Substitutions in a nanobody against a recombinase domain

The target is a resolvase/invertase-type recombinase catalytic domain-containing protein from Eubacteriales: MEKIKQAWIYCAIDAPEDTHGRLKEQFKRLYDYAEQGEFETIGSSSDCGSRPLMDRPGFRHFIEVAKKGRANVMLVINRNPLSYSSMQLAQIQAMAESLNVEIWSPQEGRIF

The starting nanobody, numbered sequentially along its chain: EVQLVESGGGLVQAGGSLRLSCVASGIDLGSYMLAWYRQPPGNERDWVATIIDGTTFYADSVKGRFTVSRDNAKNTLYLQMNSLEPEDTATYYCWDDVERIWGQGTLVTVSS

Folding the sequences together gives this model.
Amino acid sequence: MEKIKQAWIYCAIDAPEDTHGRLKEQFKRLYDYAEQGEFETIGSSSDCGSRPLMDRPGFRHFIEVAKKGRANVMLVINRNPLSYSSMQLAQIQAMAESLNVEIWSPQEGRIF
Amino acid sequence: EVQLVESGGGLVQAGGSLRLSCVASGIDLGSYMLAWYRQPPGNERDWVATIIDGTTFYADSVKGRFTVSRDNAKNTLYLQMNSLEPEDTATYYCWDDVERIWGQGTLVTVSS
């Protein structure tokens, strides 16, 4: 089976520390999703805290990889790690389009 | 203050084996997501493997040949590499996703 999409696993929680293993659960869920959905996992990053997405070092790491053409999909557990604001989600969608990347989740499929 | 130090690289013939070590200081490796990445000459870093609480995940290119393990008492992450191929030639880095730091890397050269 040929894997066509090169995926980056992005895990995030709004707490300052992952004391309940939530990042670990996201990674496992997303890795399994990637294996089932014909995505090739090429890396991962994670963030803790409530900073805006564009200020998060783990997300910025994805952006750097995507700008080099190495990742064309980001996998997230759902929309919550991205933003709760419709304005910020529109900005994220525009960024994804400019970088030629897709954002997917297990429950929603392709979000952007 | 927080440091990751990789070792165990070297020159090996195709089909051979090497074990890499990553010793951590200033942090406790036992509770977080840890990974191995590699950077082939003239290329970007590629994900190799991740370990989360004893559960391991591998890139397709190394499944069945590489094994990640951890010794919490020694605060050390290992990468056992078997059936090495020339395409495995790279500088290997360990990565701590919580502290967001890289080690200095250890060079593995696989000759044909």
């Amino acid at each position: 089976m040929e894997k066509i999409k090169q995926a980056w696993i992005y895990c995030a929680i709004d707490a300052p520390e992952d004391t309940h293993g939530r990042l670990k659960e996201q990674f496992k869920r997303l890795y399994d999703y990637a294996e089932q959905g014909e995505f090739e996992t090429i890396g991962s990053s994670s963030d803790c805290g409530s900073r805006p997405l564009m200020d998060r070092p783990g997300f910025r790491h994805f952006i750097e990889v995507a700008k080099k053409g190495r990742a064309n999909v980001m996998l997230v557990i759902n929309r919550n790690p991205l933003s709760y604001s419709s304005m910020q989600l529109a900005q994220i969608q525009a960024m994804a389009e400019s970088l030629n990347v897709e954002i997917w989740s297990p429950q929603e499929g392709r979000i952007f | 203050e927080v440091q990751l130090v990789e070792s165990g690289g070297g020159l090996v013939q195709a089909g051979g084996s090497l074990r890499l070590s990553c010793v951590a200081s200033g942090i406790d490796l036992g509770s977080y997501m840890l990974a191995w990445y590699r950077q082939p000459p003239g290329n970007e870093r590629d994900w190799v493997a991740t370990i989360i609480d004893g559960t391991t995940f591998y890139a397709d290119s190394v499944k069945g040949r590489f094994t990640v393990s951890r010794d919490n008492a020694k605060n050390t992450l290992y990468l056992q590499m078997n059936s090495l191929e020339p395409e495995d030639t790279a500088t290997y880095y360990c990565w701590d996703d919580v502290e967001r730091i890289w080690g200095q890397g250890t060079l593995v050269t696989v000759s044909s």

All structures here are modeled, so every effect on binding is a prediction, not a measurement.

What does D53T/F57M do to the starting design? In the binder's CDR2, D53 forms a salt bridge with target K24, while F57 rests against target F27, K28 and Y31.

Result: Predicted affinity falls sharply, and no reliable complex emerges. Losing the charge pair, the aromatic ring or both could be responsible. The starting design remains the current lead.

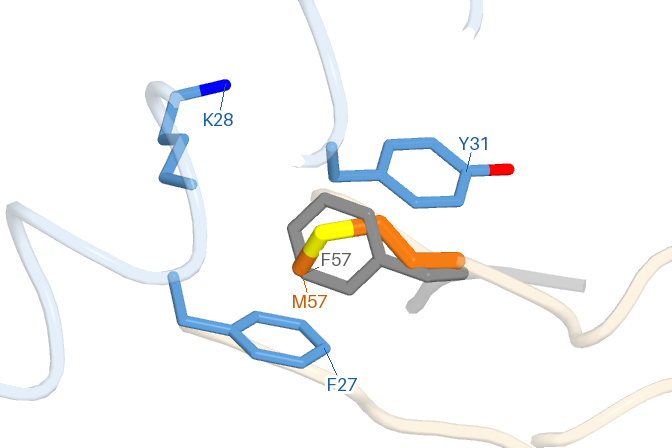
F57M beside target F27, K28 and Y31, with the old side chain gray, the new one orange and target residues blue. The close-ups each come from a single predicted structure, whose polar contacts are dashed; only those that persist from model to model count as bonds in the text.

How does M33W/V98Y fare? Binder M33, in CDR1, touches target F27; V98, in CDR3, has no persistent contact.

Result: Predicted binding is improved, and this mutant becomes the current lead. W33 reaches target C11, L23 and S46 as well as F27, and binder T55 and the D53 backbone gain hydrogen bonds to target K24. The broad indole plausibly fills space that methionine leaves open. Y98 finds no steady partner, though neither substitution is tested alone.

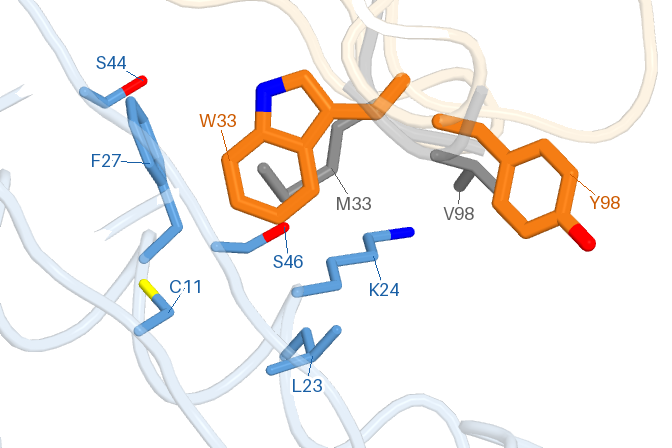
M33W/V98Y with target C11, L23, K24, F27, S44 and S46.

What about D53R/D97Q? In the current lead, the D53 backbone hydrogen-bonds to target K24, and D97, in CDR3, to S46 on a target strand.

Result: The calculation strongly disfavors the pair and gives no dependable pose. Arginine may be repelled by the target's lysine, and glutamine may be too long for the serine contact.

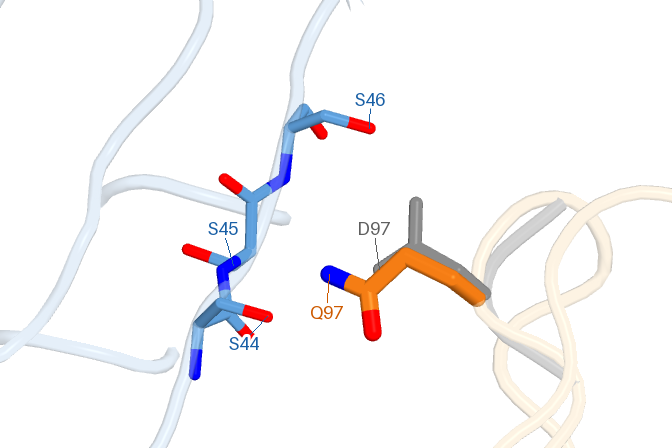
D97Q laid onto the current lead's pose, near target S44, S45 and S46.

What happens with S31N/Y32N/G54D? Binder S31 and Y32, in CDR1, and G54, in CDR2, all lack steady target contacts.

Result: Predicted affinity drops steeply. The new residues make no lasting contacts either, but binder D53 loses its backbone bond to target K24. Replacing the flexible glycine next to it may distort CDR2, although the contacts cannot assign blame.

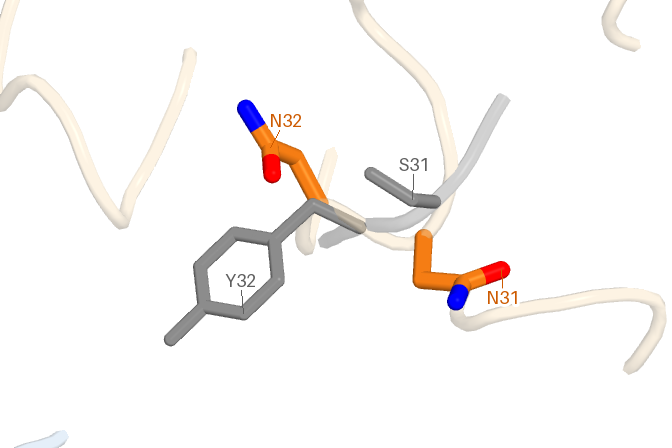
S31N/Y32N, with no target residue close enough to be drawn.

Where does D53Y/Y58H/R100N lead? The backbones of binder D53 and Y58 bond to target K24 and Y31, respectively. R100, in CDR3, forms a salt bridge with target D47, bonds to the target's S46 backbone and lies against its P57.

Result: The combination is predicted to be very damaging, with no trustworthy pose. Asparagine has neither arginine's reach nor its charge, but the CDR2 changes could matter as much.

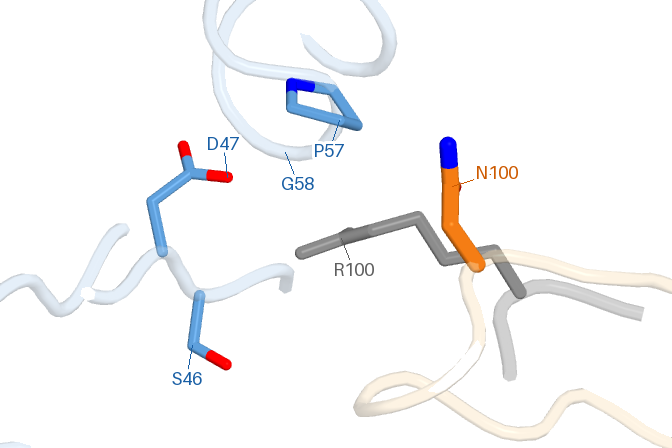
R100N with target S46, D47, P57 and G58.

What follows from Y32N/E99R/R100S, which shifts the binder's arginine back one position? Y32 and E99 have no regular partners, whereas R100 engages target S46, D47 and P57.

Result: Predicted binding is reduced. S100 only grazes target P57 and G58, and N32 and R99 hold no contact, though binder D97 gains a bond to the target's S46 backbone. An arginine next door apparently cannot replace the lost salt bridge.

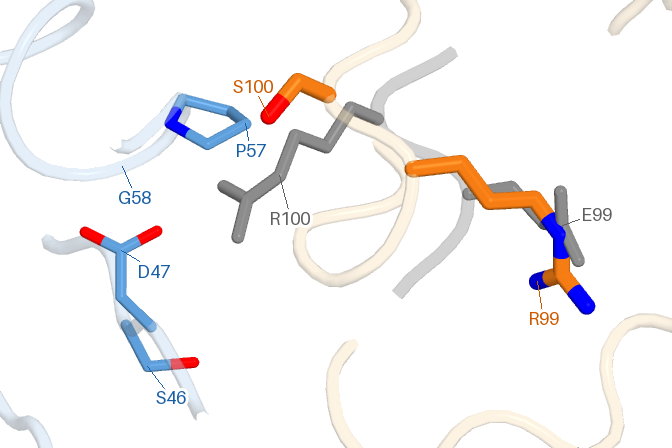
R100S/E99R with target S46, D47, P57 and G58.

How does CDR2 respond to T50N/D53P/F57W? Binder T50 touches target F27, D53 bonds to target K24, and F57 covers F27, K28 and Y31 on the same helix.

Result: Predicted affinity falls a long way, and the pose is uncertain. Proline may constrain the loop, tryptophan may crowd the helix, and asparagine is a more polar neighbor for the target's phenylalanine.

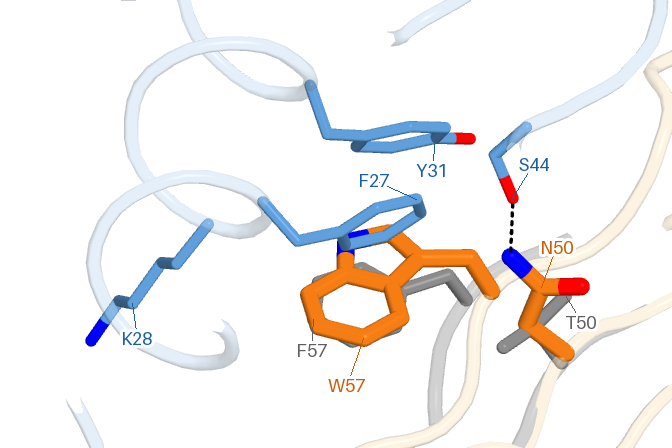
F57W/T50N with target F27, K28, Y31 and S44.

What is the effect of D53F/D97H/R100T? These binder positions contact target K24, S46 and the S46/D47/P57 patch, respectively.

Result: The mutant is heavily disfavored by the calculation, which finds no convincing complex. Removing charged residues from CDR2 and CDR3 together probably weakens both loops' hold.

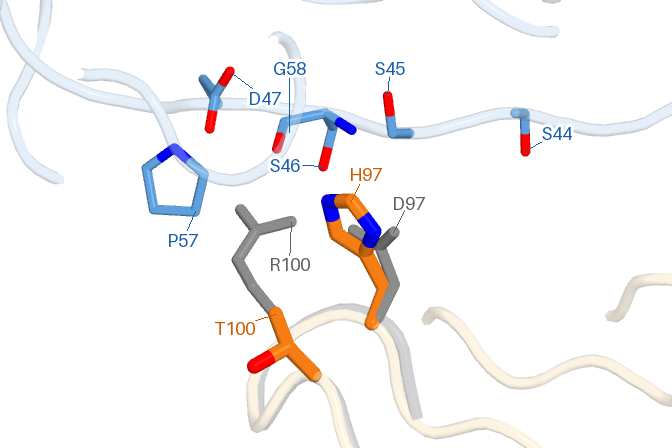
R100T/D97H laid onto the current lead's pose, near target S44 to D47, P57 and G58.

And D53S/F57L? Again the binder's D53 meets target K24, and its F57 meets target F27, K28 and Y31.

Result: Predicted binding is greatly reduced, without a dependable pose. Serine is polar but uncharged, and leucine is hydrophobic but not flat. As with D53T/F57M, keeping only the general character of this pair seems insufficient.

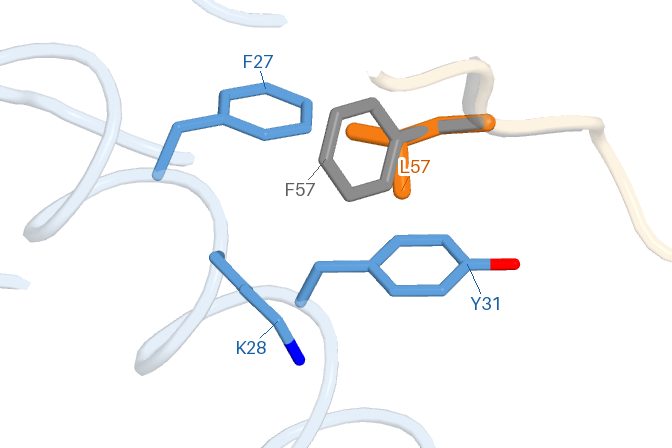
F57L laid onto the current lead's pose, near target F27, K28 and Y31.

What comes of T55S/F57P/Y58F? Binder T55 touches and hydrogen-bonds to target K24, F57 lies on the target helix, and the Y58 backbone bonds to target Y31.

Result: The calculation counts this as severely damaging and cannot place the binder reliably. Two changes are conservative, so proline is the natural suspect: it removes the aromatic ring and restricts the backbone beside the binder's bond to target Y31.

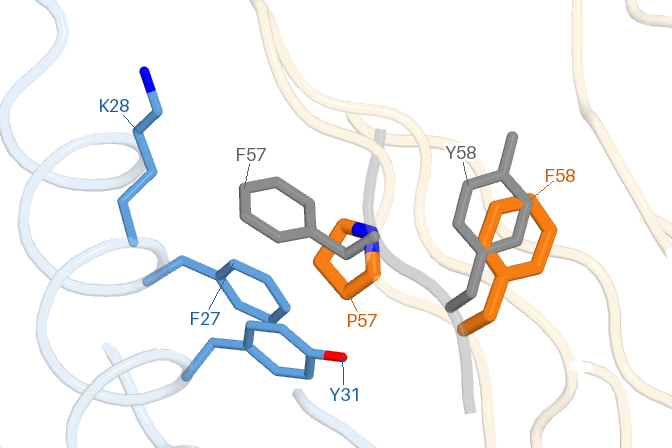
Binder F57P/Y58F with target F27, K28 and Y31.

How does D53E/D97F/R100K perform? Binder D53 bonds to target K24, D97 to target S46, and R100 pairs with target D47.

Result: Predicted affinity falls far, with no credible pose. Positions 53 and 100 keep their charges, so either their exact geometry matters or phenylalanine, bulky and unable to hydrogen-bond through its side chain, is unsuitable at 97.

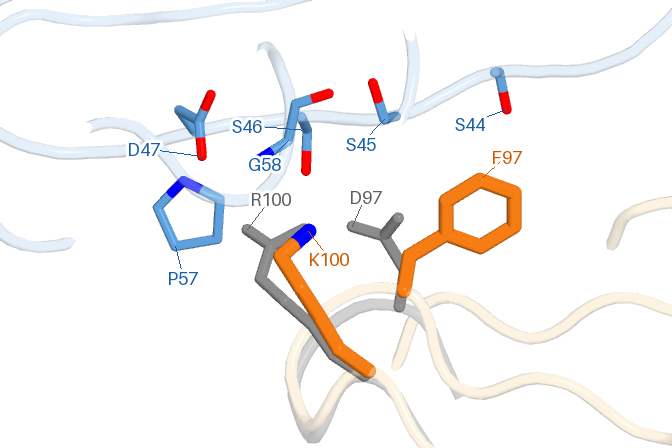
R100K/D97F laid onto the current lead's pose, near target S44 to D47, P57 and G58.

What does W33Y/Y58D bring? Binder W33 sits against target C11, L23, F27 and S46, and Y58 bonds through its backbone to target Y31.

Result: Predicted binding is much reduced. Y33 bonds to the backbone of target L23 and K24 and still touches S46, but leaves C11 and F27. D58 keeps the backbone bond, while binder D53 and T55 lose their bonds to target K24. New hydrogen bonds seemingly do not repay the lost packing, though the aspartate may also cost something.

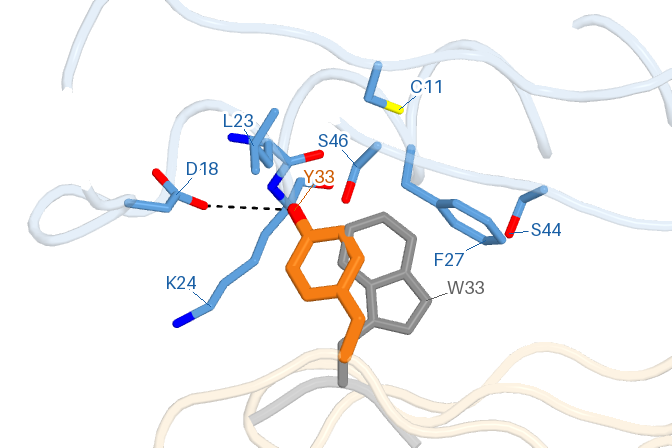
W33Y among target C11, D18, L23, K24, F27, S44 and S46.

What if the substitutions are W33Y/F57L/R100G? Binder W33 and F57 both contact target F27, and R100 reaches target D47 and P57.

Result: This mutant is strongly disfavored, and its modeled pose is unreliable. Shrinking both aromatics while deleting the arginine side chain probably removes too much interface.

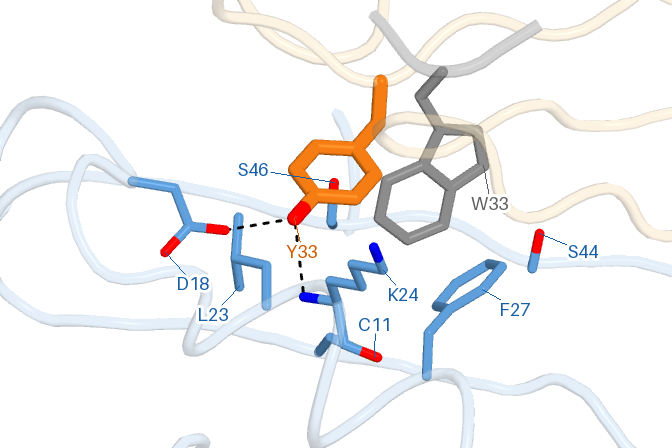
W33Y with target residues including C11, L23, K24, F27 and S46.

What about changing only CDR3, with D97V/R100E? Binder D97 bonds to target S46, and R100 bridges to target D47.

Result: Predicted affinity falls. Both new residues merely brush target S46, and binder W33 shifts from target C11 and S46 toward K24. Valine's side chain cannot hydrogen-bond, and glutamate would be expected to repel the target's aspartate.

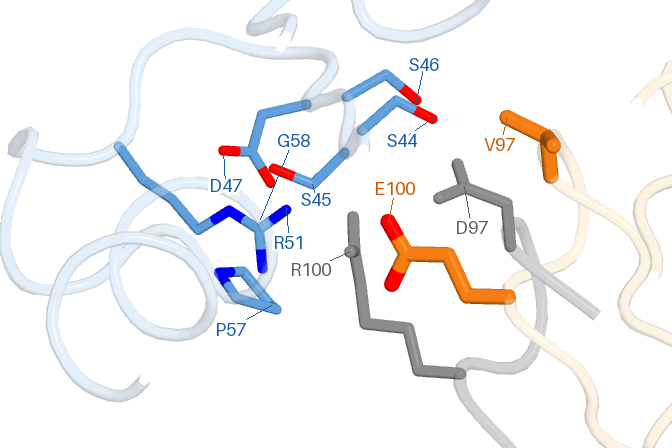
R100E/D97V with target S44 to D47, R51, P57 and G58.

How is D53R/F57W/Y58V received? These CDR2 residues line the target helix, D53 at its K24, F57 at its F27, K28 and Y31, and Y58 at its Y31.

Result: A large loss of affinity is predicted, and no well-defined complex forms. Charge reversal near the lysine or a larger ring could explain it; a bigger aromatic is no guarantee of better packing.

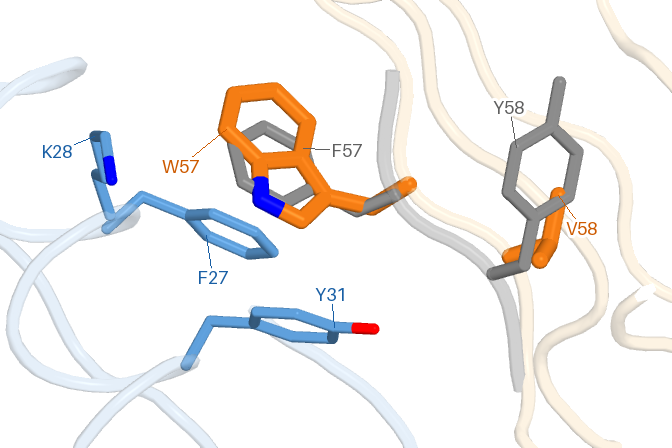
F57W/Y58V laid onto the current lead's pose, near target F27, K28 and Y31.

What is the verdict on S31N/G54D/R100S? Of these binder residues, only R100 steadily contacts the target, at S46, D47 and P57.

Result: The set is predicted to be highly damaging and yields no reliable pose. It fares worse than the earlier mutant carrying R100S, which again casts suspicion on G54D without isolating it.

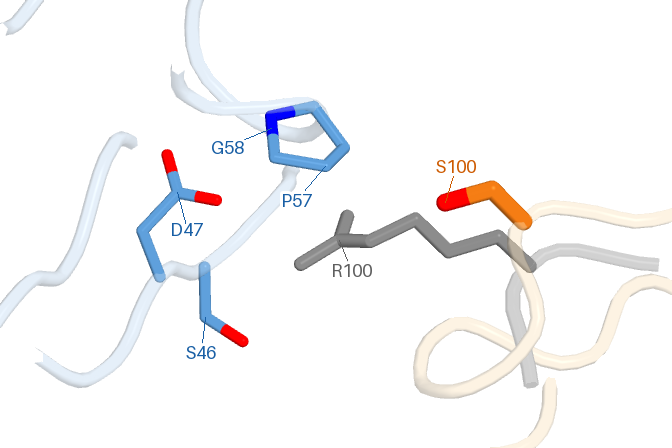
R100S with target S46, D47, P57 and G58.

What does D28T/W33F/R100T do? Binder D28, in CDR1, has no steady partner; W33 touches target C11, L23, F27 and S46; R100 pairs with target D47.

Result: Predicted binding is sharply reduced. T28 makes no contact, F33 trades target L23 for S44, and T100 retains only target P57. Binder D97 gains contacts with the target strand, but D53 and T55 lose their bonds to target K24. That loss also accompanies W33Y, suggesting that tryptophan helps position CDR2.

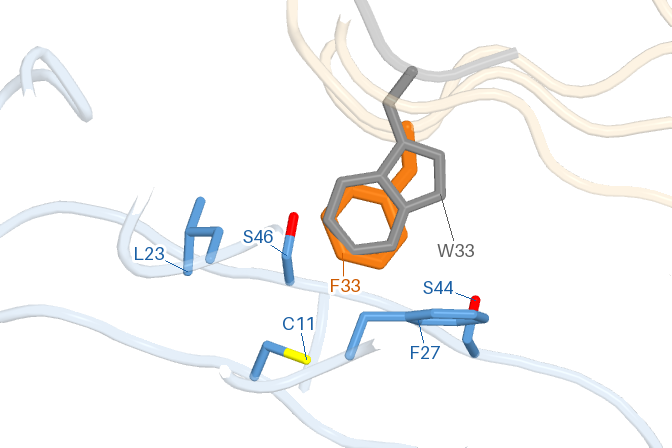
W33F with target C11, L23, F27, S44 and S46.

How does S31N/Y32N/D97N turn out? Binder S31 and Y32 have no lasting contacts, and D97 hydrogen-bonds to target S46.

Result: Predicted affinity rises, and this mutant becomes the current lead. N97 keeps the bond to target S46, the N31 backbone gains one to target K24, and N32 stays free. Binder W33 moves from target C11 and S46 toward K24, and binder I52 reaches target K28. Asparagine preserves aspartate's size and hydrogen bonding while perhaps easing repulsion from target D47. The same CDR1 pair fared badly alongside G54D, so context matters, and no single substitution can take the credit.

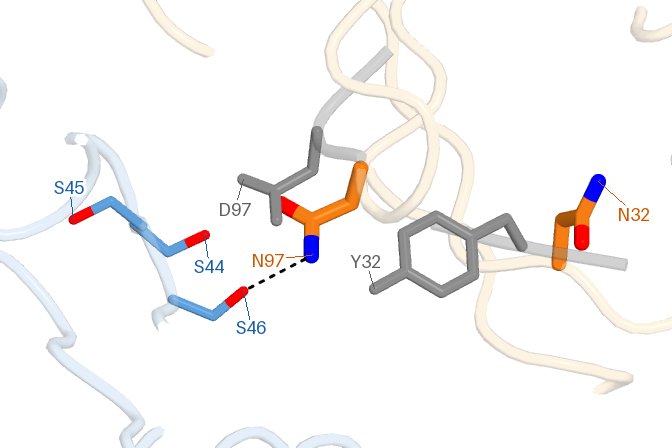
D97N/Y32N with target S44, S45 and S46.

The best design overall carries S31N/Y32N/M33W/D97N/V98Y, with a confidently modeled interface and predicted binding far above the start: EVQLVESGGGLVQAGGSLRLSCVASGIDLGNNWLAWYRQPPGNERDWVATIIDGTTFYADSVKGRFTVSRDNAKNTLYLQMNSLEPEDTATYYCWDNYERIWGQGTLVTVSS

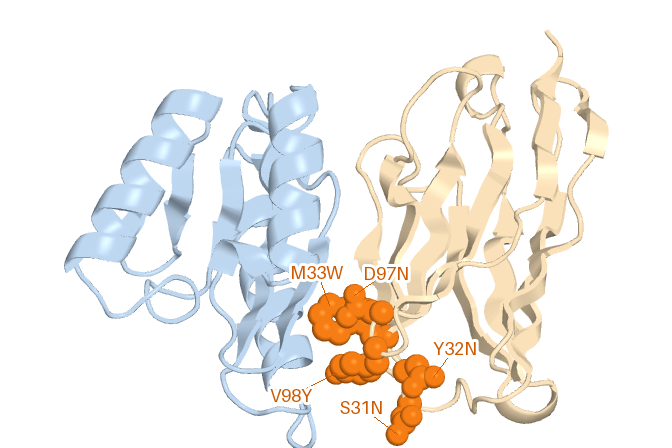
The final complex, target pale blue and binder pale orange, with side chains that differ from the start as orange spheres.

What, then, does this target want? Along its helix from L23 to Y31, the predictions favor broad hydrophobic cover: tryptophan at binder position 33 and phenylalanine at 57, supported by T50, I52 and framework W47. Target K24 gathers binder N31, a salt bridge from D53, and Y98, which in the final model also bonds to target D18. At the target strand, they favor a short polar residue at binder 97, preferably asparagine, for S46, and arginine at 100 for D47. Framework salt bridges, including binder E44 to target K68, D46 to target R70 and K63 to target E35, complete the site but go untested.

The predictions disfavor mutants with smaller rings at binder 33, longer or nonpolar residues at 97, aspartate at 54, or any tested replacement of D53, F57 or R100. Because every mutant combines substitutions, these preferences are inferred from recurring patterns.